The target, a bacterial heme-binding protein, had the sequence: MEISLQVAQDLVSKAIEKATIEFNAPICVAVCDKYGFLIAFGRMDGAPVRSIELSQGKAYTAARMGVDTDAFLERLHRENVPASYFCDQRLTGLPGGTVLKDAAGNMVGGAGISGLKPQEDLAIANMMAKRIKDI

The starting binder, a 119-residue nanobody, had the sequence: EVQLVESGGGLVQAGGSLRLSCAASGFTFRSSTMYWYRQAPGKQRVVVASIDSLGETFYSNSVKGRFTISRDNAKNTVYLQMNSLKPEDTAVYYCARRAYGSPFSDLHWGQGTQVTVSS

Folding the sequences together gives this model.
């Protein structure tokens, strides 16, 4: 099962709405497929430029590693292995990336949020992960 | 033609409650995201709350815990229950609508209803 463009665009739109309404601050948000290729991306006016690549890298990492990016960071620290040993420069351990799963629990992609405090990025990412199960 | 008609505004003492209603017509209500905005004197119009077609709600920090947005798809109506009102809640409150899939900035607006909270 793959994420349709319509579903990915809905997730991006809701992420922007949550950032606007609840945090009143701009973000970048990315949704990728289960292989890590971008499906939809949103850049709010005024979002930090570094968030453009970071949001996409977080989505990518979640899809490729099959875990949320904060869990990936914990693994790197626990095993004392830098991300570069995975031979993929697109990986990031920065929090704000989450695995997207359908209602049956199958991984269908990744989402990444950048531009807010780590816990706020995670709150938006978690909302997206919960929402996709209801679409 | 899209129509949004707000009602329920008025004068209320601080600590009191009001319930705003917005009757909607001219579009597919159940598939739209509905909003309440407010505009205080001399200020920009700002979002207060949203509710989408799946019932997911978002609230600005200034009203979270005090205000509740809800919708009744059978009556094509969106509500804002406002509790524990403060003088800083004084504003014109607007109902707004965004069609599914439309640009985030593409809103249809009601005419607004005045809420005045006295100390």
């Amino acid at each position: 099962m793959e994420i349709s463009l319509q579903v990915a665009q809905d997730l991006v739109s809701k992420a922007i709405e949550k950032a606007t309404i609840e945090f009143n601050a701009p973000i970048c948000v990315a949704v990728c497929d289960k292989y890590g290729f971008l499906i939809a991306f949103g850049r709010m006016d005024g979002a930090p430029v570094r968030s453009i690549e970071l949001s996409q890298g977080k989505a990518y990492t979640a899809a490729r590693m099959g875990v949320d990016t904060d869990a990936f960071l914990e693994r790197l620290h626990r095993e004392n292995v830098p991300a570069s040993y995975f031979c993929d420069q697109r990986l990031t351990g920065l929090p704000g990336g989450t695995v997207l799963k359908d209602a049956a629990g199958n991984m269908v992609g990744g989402a990444g949020i950048s531009g807010l405090k780590p816990q706020e990025d995670l709150a938006i990412a978690n909302m997206m992960a919960k929402r996709i199960k209801d679409i | 033609e899209v129509q949004l008609v707000e009602s329920g505004g008025g004068l209320v003492q601080a600590g009191g409650s009001l319930r705003l209603s917005c009757a909607a017509s001219g579009f597919t209500f159940r598939s739209s995201t509905m909003y309440w905005y407010r505009q205080a004197p001399g200020k920009q119009r700002v979002v207060v709350a949203s509710i989408d077609s799946l019932g997911e709600t978002f609230y600005s920090n200034s009203v979270k815990g005090r205000f509740t947005i809800s919708r009744d798809n059978a009556k094509n109506t969106v509500y804002l229950q406002m509790n524990s009102l403060k003088p800083e809640d004084t504003a014109v409150y607007y109902c707004a609508r965004r069609a599914y899939g439309s640009p985030f900035s593409d809103l249809h607006w009601g005419q607004g209803t005045q809420v005045t909270v006295s100390s």

The site lay mainly on two helical stretches of the target, one bearing Lys14, Glu17, Lys18, Ile21 and Glu22, the other Met127 and Arg131 (both chains are numbered sequentially, without an antibody scheme). Binder Tyr35, Ser50 and Arg98 made polar contacts with target Glu17, while binder Phe58 lay along the first helix and binder Asp52 and Glu56 faced basic side chains. Every structure and binding outcome described here was computed rather than measured. Each mutant was made from the working design, the best so far, and replaced it only if predicted to bind better.

Swapping in Arg30Ser/Phe104Pro was predicted to make the nanobody a stronger binder. Position 30 in CDR1 had no stable target contact before or after, and Pro104 in CDR3 gave up the packing of Phe104 against target Thr20. The contacts did not explain the gain, although proline may have favorably restrained the loop. Both substitutions were carried forward.

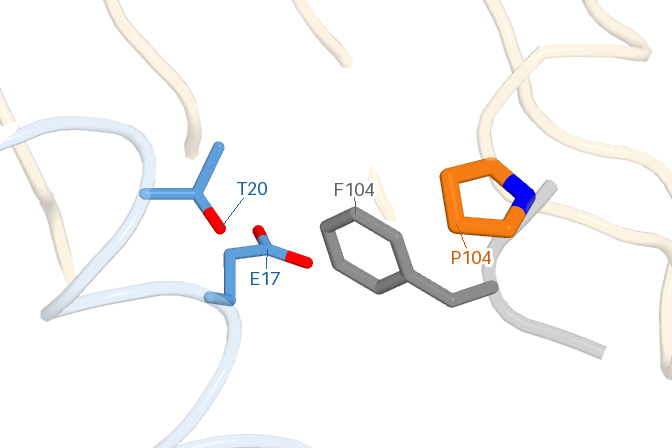
Phe104Pro beside target Glu17 and Thr20, with the old side chain in gray, the new one in orange and target residues in blue. Each close-up shows one of several predicted models, with close polar atoms joined by dashes; some don't hold up in repeat predictions, and the text doesn't count them.

In terms of predicted binding, Ser105Phe was an improvement over the working design. The CDR3 serine had made no lasting contact, whereas phenylalanine rested against target Glu17 and Thr20. Binder Pro104 now also reached target Ser13 and Ile16, and binder Leu54 met target Ile135, suggesting that the ring helped seat the nanobody more closely. Phe105 was retained.

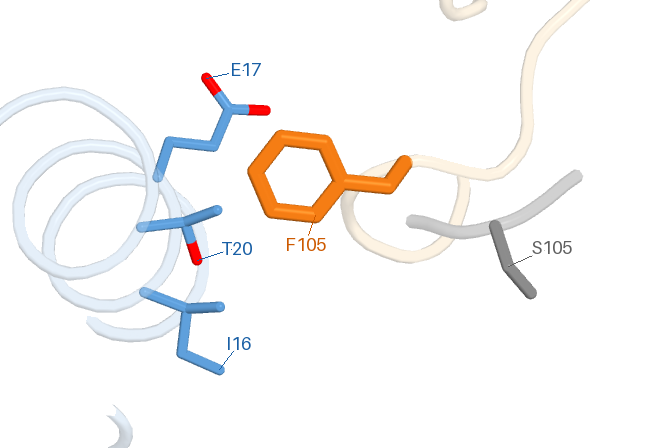
Ser105Phe with target Ile16, Glu17 and Thr20, the old binder superposed on the new pose.

As a result of Glu56Trp/Tyr100Arg, predicted affinity was gained. In CDR2, Glu56 had touched target Met127 and formed a salt bridge with Arg131. Tryptophan exchanged that bridge for packing across target Met127, Lys130, Arg131 and Asp134, plus a hydrogen bond to Asp134. An indole can suit such a charged patch because lysine and arginine have long aliphatic stems. Arg100 in CDR3 lost the tyrosine's hydrogen bond to target Gln6. The contacts pointed to Trp56, though this mutant did not separate the substitutions, and both entered the working design.

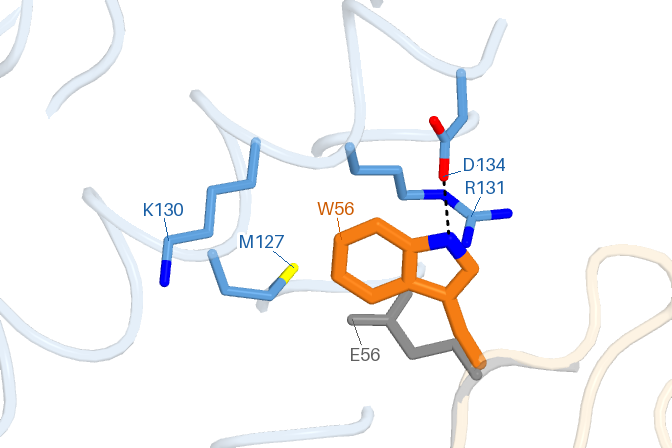
Glu56Trp with target Met127, Lys130, Arg131 and Asp134.

The modelled affinity conferred by Ser50Tyr trailed far behind that of the working design. The CDR2 serine had only grazed target Glu17 and Ile21. Tyrosine pressed against both, but binder Phe58 lost its packing with target Glu17 and Lys18, and binder Asn61 its hydrogen bond to the backbone of target Glu22. The added bulk probably displaced its neighbors.

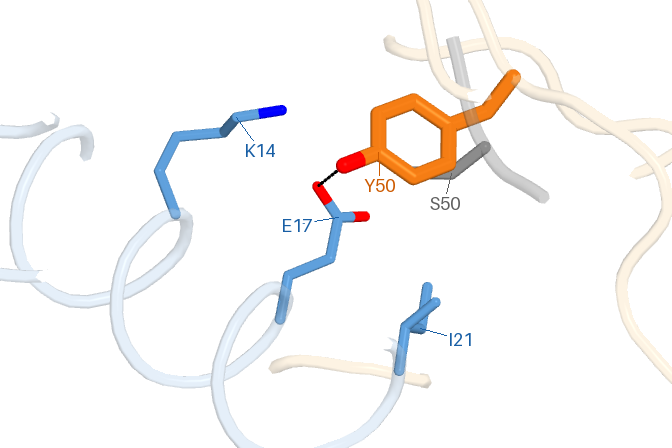
Ser50Tyr with target Lys14, Glu17 and Ile21.

Introducing Tyr35Met/Asp52Gly was predicted to leave a much weaker binder. Tyr35 in CDR1 had hydrogen-bonded to target Glu17, and Asp52 in CDR2 had formed salt bridges with target Lys14 and Arg131. The mutant could not be placed reliably on the target; losing the hydroxyl, the charge or both may have been responsible.

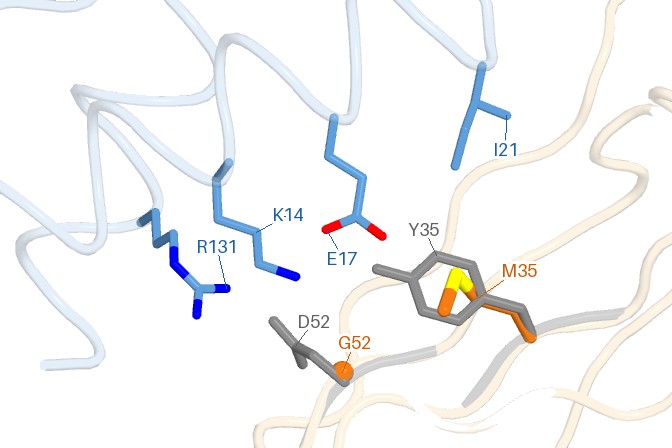
Tyr35Met/Asp52Gly superposed on the earlier pose, with target Lys14, Glu17, Ile21 and Arg131.

For computed binding, Trp56Gln/Pro104Ser was a large step backward. No dependable pose emerged. Glutamine can donate a hydrogen bond but lacks the broad face that tryptophan had laid over the target's second helix. Pro104 had only brushed target Ser13 and Ile16, although serine may also have loosened CDR3.

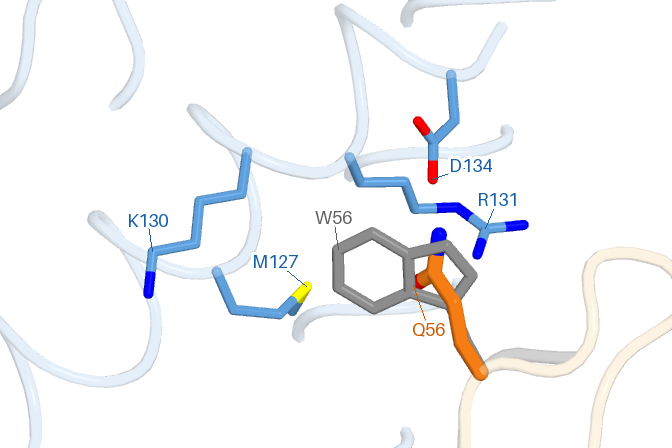
Trp56Gln superposed on the earlier pose, with target Met127, Lys130, Arg131 and Asp134.

With Tyr35Trp, much of the predicted affinity was lost. Tryptophan still lay against target Glu17 and additionally reached Ile21, but the hydrogen bond to Glu17 disappeared. Extra packing apparently could not replace a hydroxyl well placed beside the carboxylate.

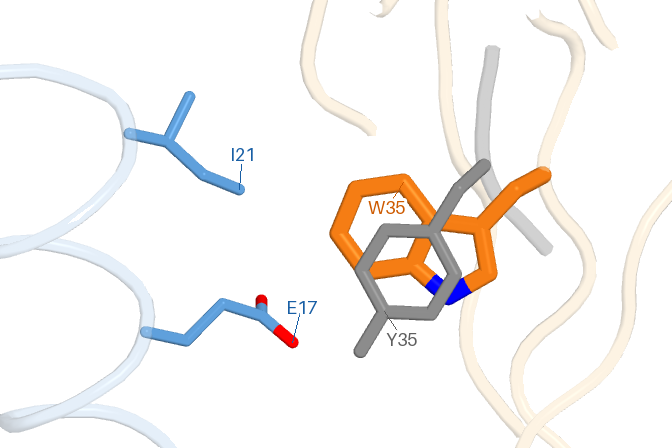
Tyr35Trp with target Glu17 and Ile21.

The affinity computed for Ser31Lys/Trp56Glu fell far below that of the working design. Neither residue at CDR1 position 31 engaged the target consistently. Glu56 regained its salt bridge with target Arg131 but lost the tryptophan's packing and hydrogen bond, suggesting that covering this patch mattered more than pairing with its charge.

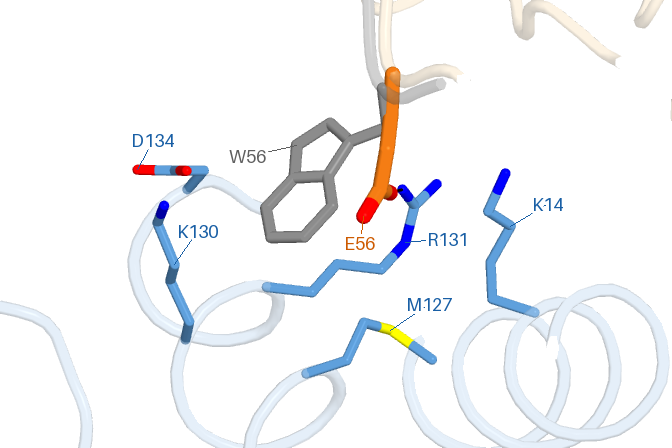
Trp56Glu with target Lys14, Met127, Lys130, Arg131 and Asp134.

Swapping in Asp52Tyr/Trp56Asp was expected to weaken binding greatly. The mutant's placement was uncertain. It removed both the carboxylate between target Lys14 and Arg131 and the indole beside target Met127, and an acid and an aromatic ring in the opposite order did not appear to compensate.

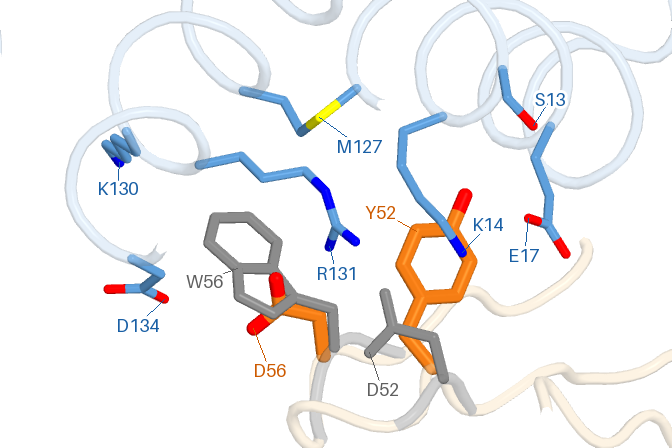
Asp52Tyr/Trp56Asp superposed on the earlier pose, with target residues including Lys14, Met127, Arg131 and Asp134.

In terms of modelled binding, Trp56Leu/Arg100Pro was a major setback. Leucine kept none of the tryptophan's contacts, and the salt bridge from binder framework residue Lys64 to target Glu22 was also lost. Position 100 had no persistent contact in either form, so any effect of proline was presumably on loop shape.

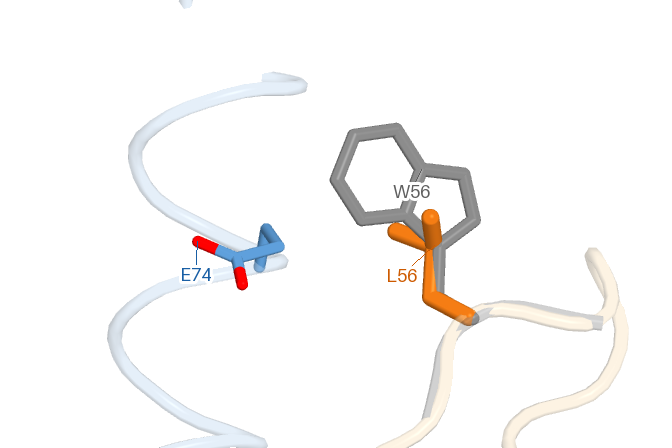
Trp56Leu with target Glu74, the old binder superposed on the new pose.

As a result of Trp56Tyr/Ala99Gly, predicted affinity dropped sharply. No trustworthy complex was obtained. The smaller tyrosine ring may have failed to span target Met127 to Asp134, while glycine, replacing an alanine with no stable contact, may have made CDR3 more flexible.

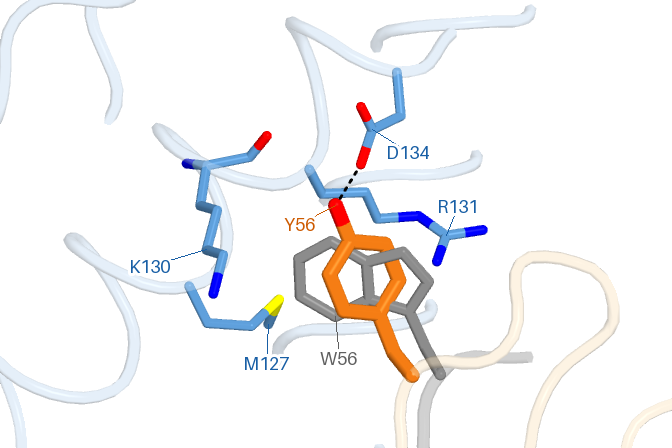
Trp56Tyr with target Met127, Lys130, Arg131 and Asp134.

The affinity predicted for Trp56Tyr/Arg98Tyr lagged far behind that of the working design. Besides the indole, this mutant removed the CDR3 charge that had paired with target Glu17, and its pose was unresolved. Because Tyr56 again came with a second substitution, its own cost remained unknown.

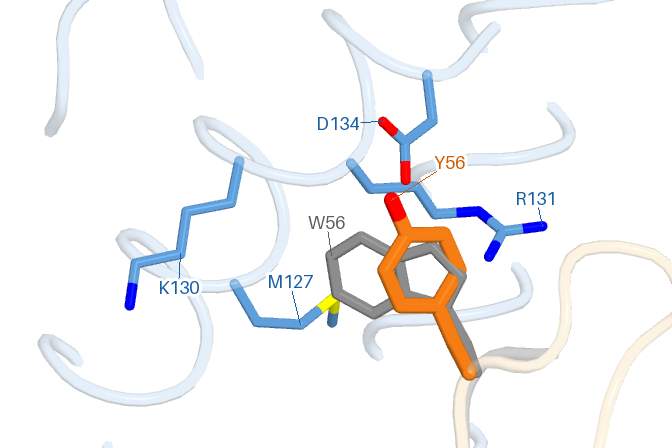
Trp56Tyr superposed on the earlier pose, with target Met127, Lys130, Arg131 and Asp134.

Introducing Trp56Leu alone was predicted to give a far weaker binder. The model found no reliable pose even with Arg100 intact, so this substitution sufficed for a large loss. Hydrophobicity seemed insufficient without the flat ring and the NH group available to target Asp134.

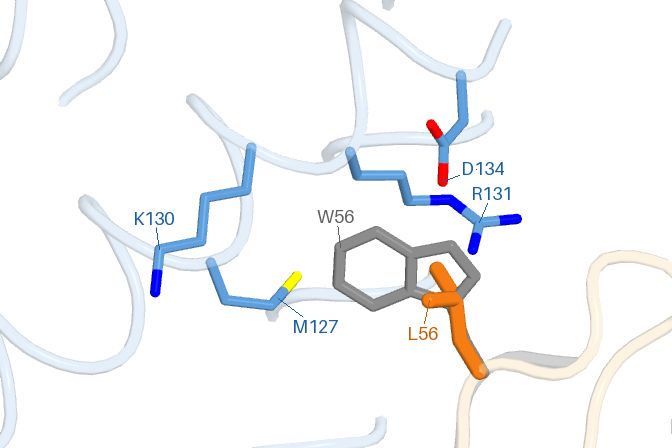
Trp56Leu superposed on the earlier pose, with target Met127, Lys130, Arg131 and Asp134.

In predicted binding, Ser50Pro/Phe58Arg was a long step backward. Phe58 in CDR2 had contacted target Lys14, Glu17, Lys18, Ile21, Glu22 and Met127, linking both helices. Arginine would bring positive charge near those lysines, and proline could distort the strand at position 50, but without a credible pose both explanations remained conjecture.

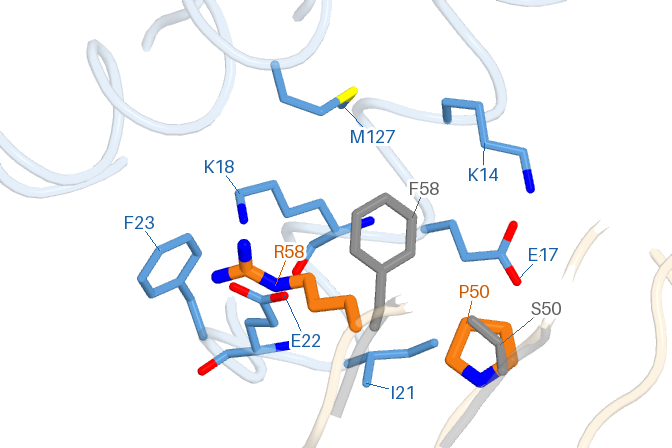
Ser50Pro/Phe58Arg superposed on the earlier pose, with target residues including Lys14, Glu17, Lys18, Ile21 and Met127.

With Trp56Ser, a great deal of computed affinity was lost. The binder had no well-defined placement. Serine was probably too short to cover target Met127 and Lys130 or to reach Asp134, again implicating the large side chain at position 56.

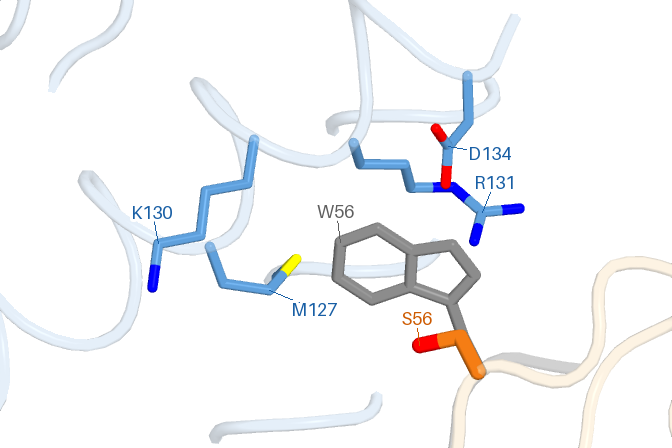
Trp56Ser superposed on the earlier pose, with target Met127, Lys130, Arg131 and Asp134.

The expected affinity conferred by Asp52Trp/Leu54His fell far short of the working design's. Tryptophan put neutral bulk where aspartate had bridged target Lys14 and Arg131, whereas Leu54 in CDR2 had only skimmed target Arg131, Asp134 and Ile135. The lost charge was the likelier cause, but the pose was uncertain and neither substitution was tested alone.

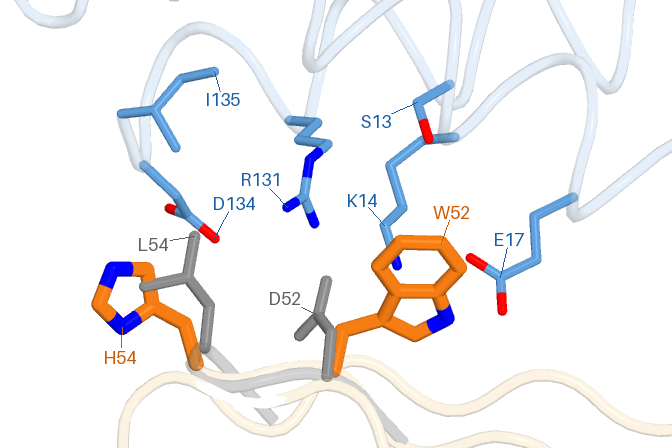
Asp52Trp/Leu54His superposed on the earlier pose, with target residues including Lys14, Arg131, Asp134 and Ile135.

The best design overall was therefore Arg30Ser/Glu56Trp/Tyr100Arg/Phe104Pro/Ser105Phe, which had a confidently modelled interface and was predicted to bind far better than the starting nanobody. Its sequence was: EVQLVESGGGLVQAGGSLRLSCAASGFTFSSSTMYWYRQAPGKQRVVVASIDSLGWTFYSNSVKGRFTISRDNAKNTVYLQMNSLKPEDTAVYYCARRARGSPPFDLHWGQGTQVTVSS

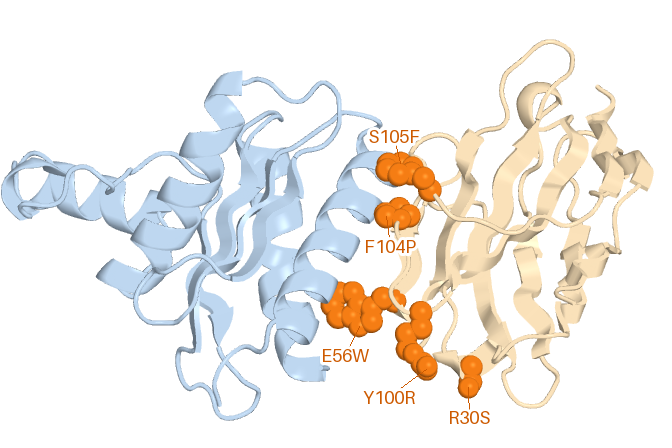
The final complex, with the target in pale blue, the binder in pale orange and side chains that differ from the start as orange spheres.

Taken together, the predictions favored a binder with two aromatic anchors in CDR2: Trp56 over the target's Met127 to Asp134 patch, and Phe58 along the first helix. Around them they favored an acid at binder position 52 for target Lys14 and Arg131, and binder Tyr35 and Arg98 for target Glu17, with framework Val47 against target Ile21 and framework Asn61 and Lys64 at target Glu22. Single substitutions supported Trp56 and Tyr35, whereas Asp52, Phe58 and Arg98 were changed only in double mutants. Phenylalanine was also preferred to serine at binder position 105, although its packing was not among the final interface's main contacts. The predictions disfavored smaller side chains at position 56, a bulky ring at position 50, and trading the hydrogen bond of Tyr35 for extra packing.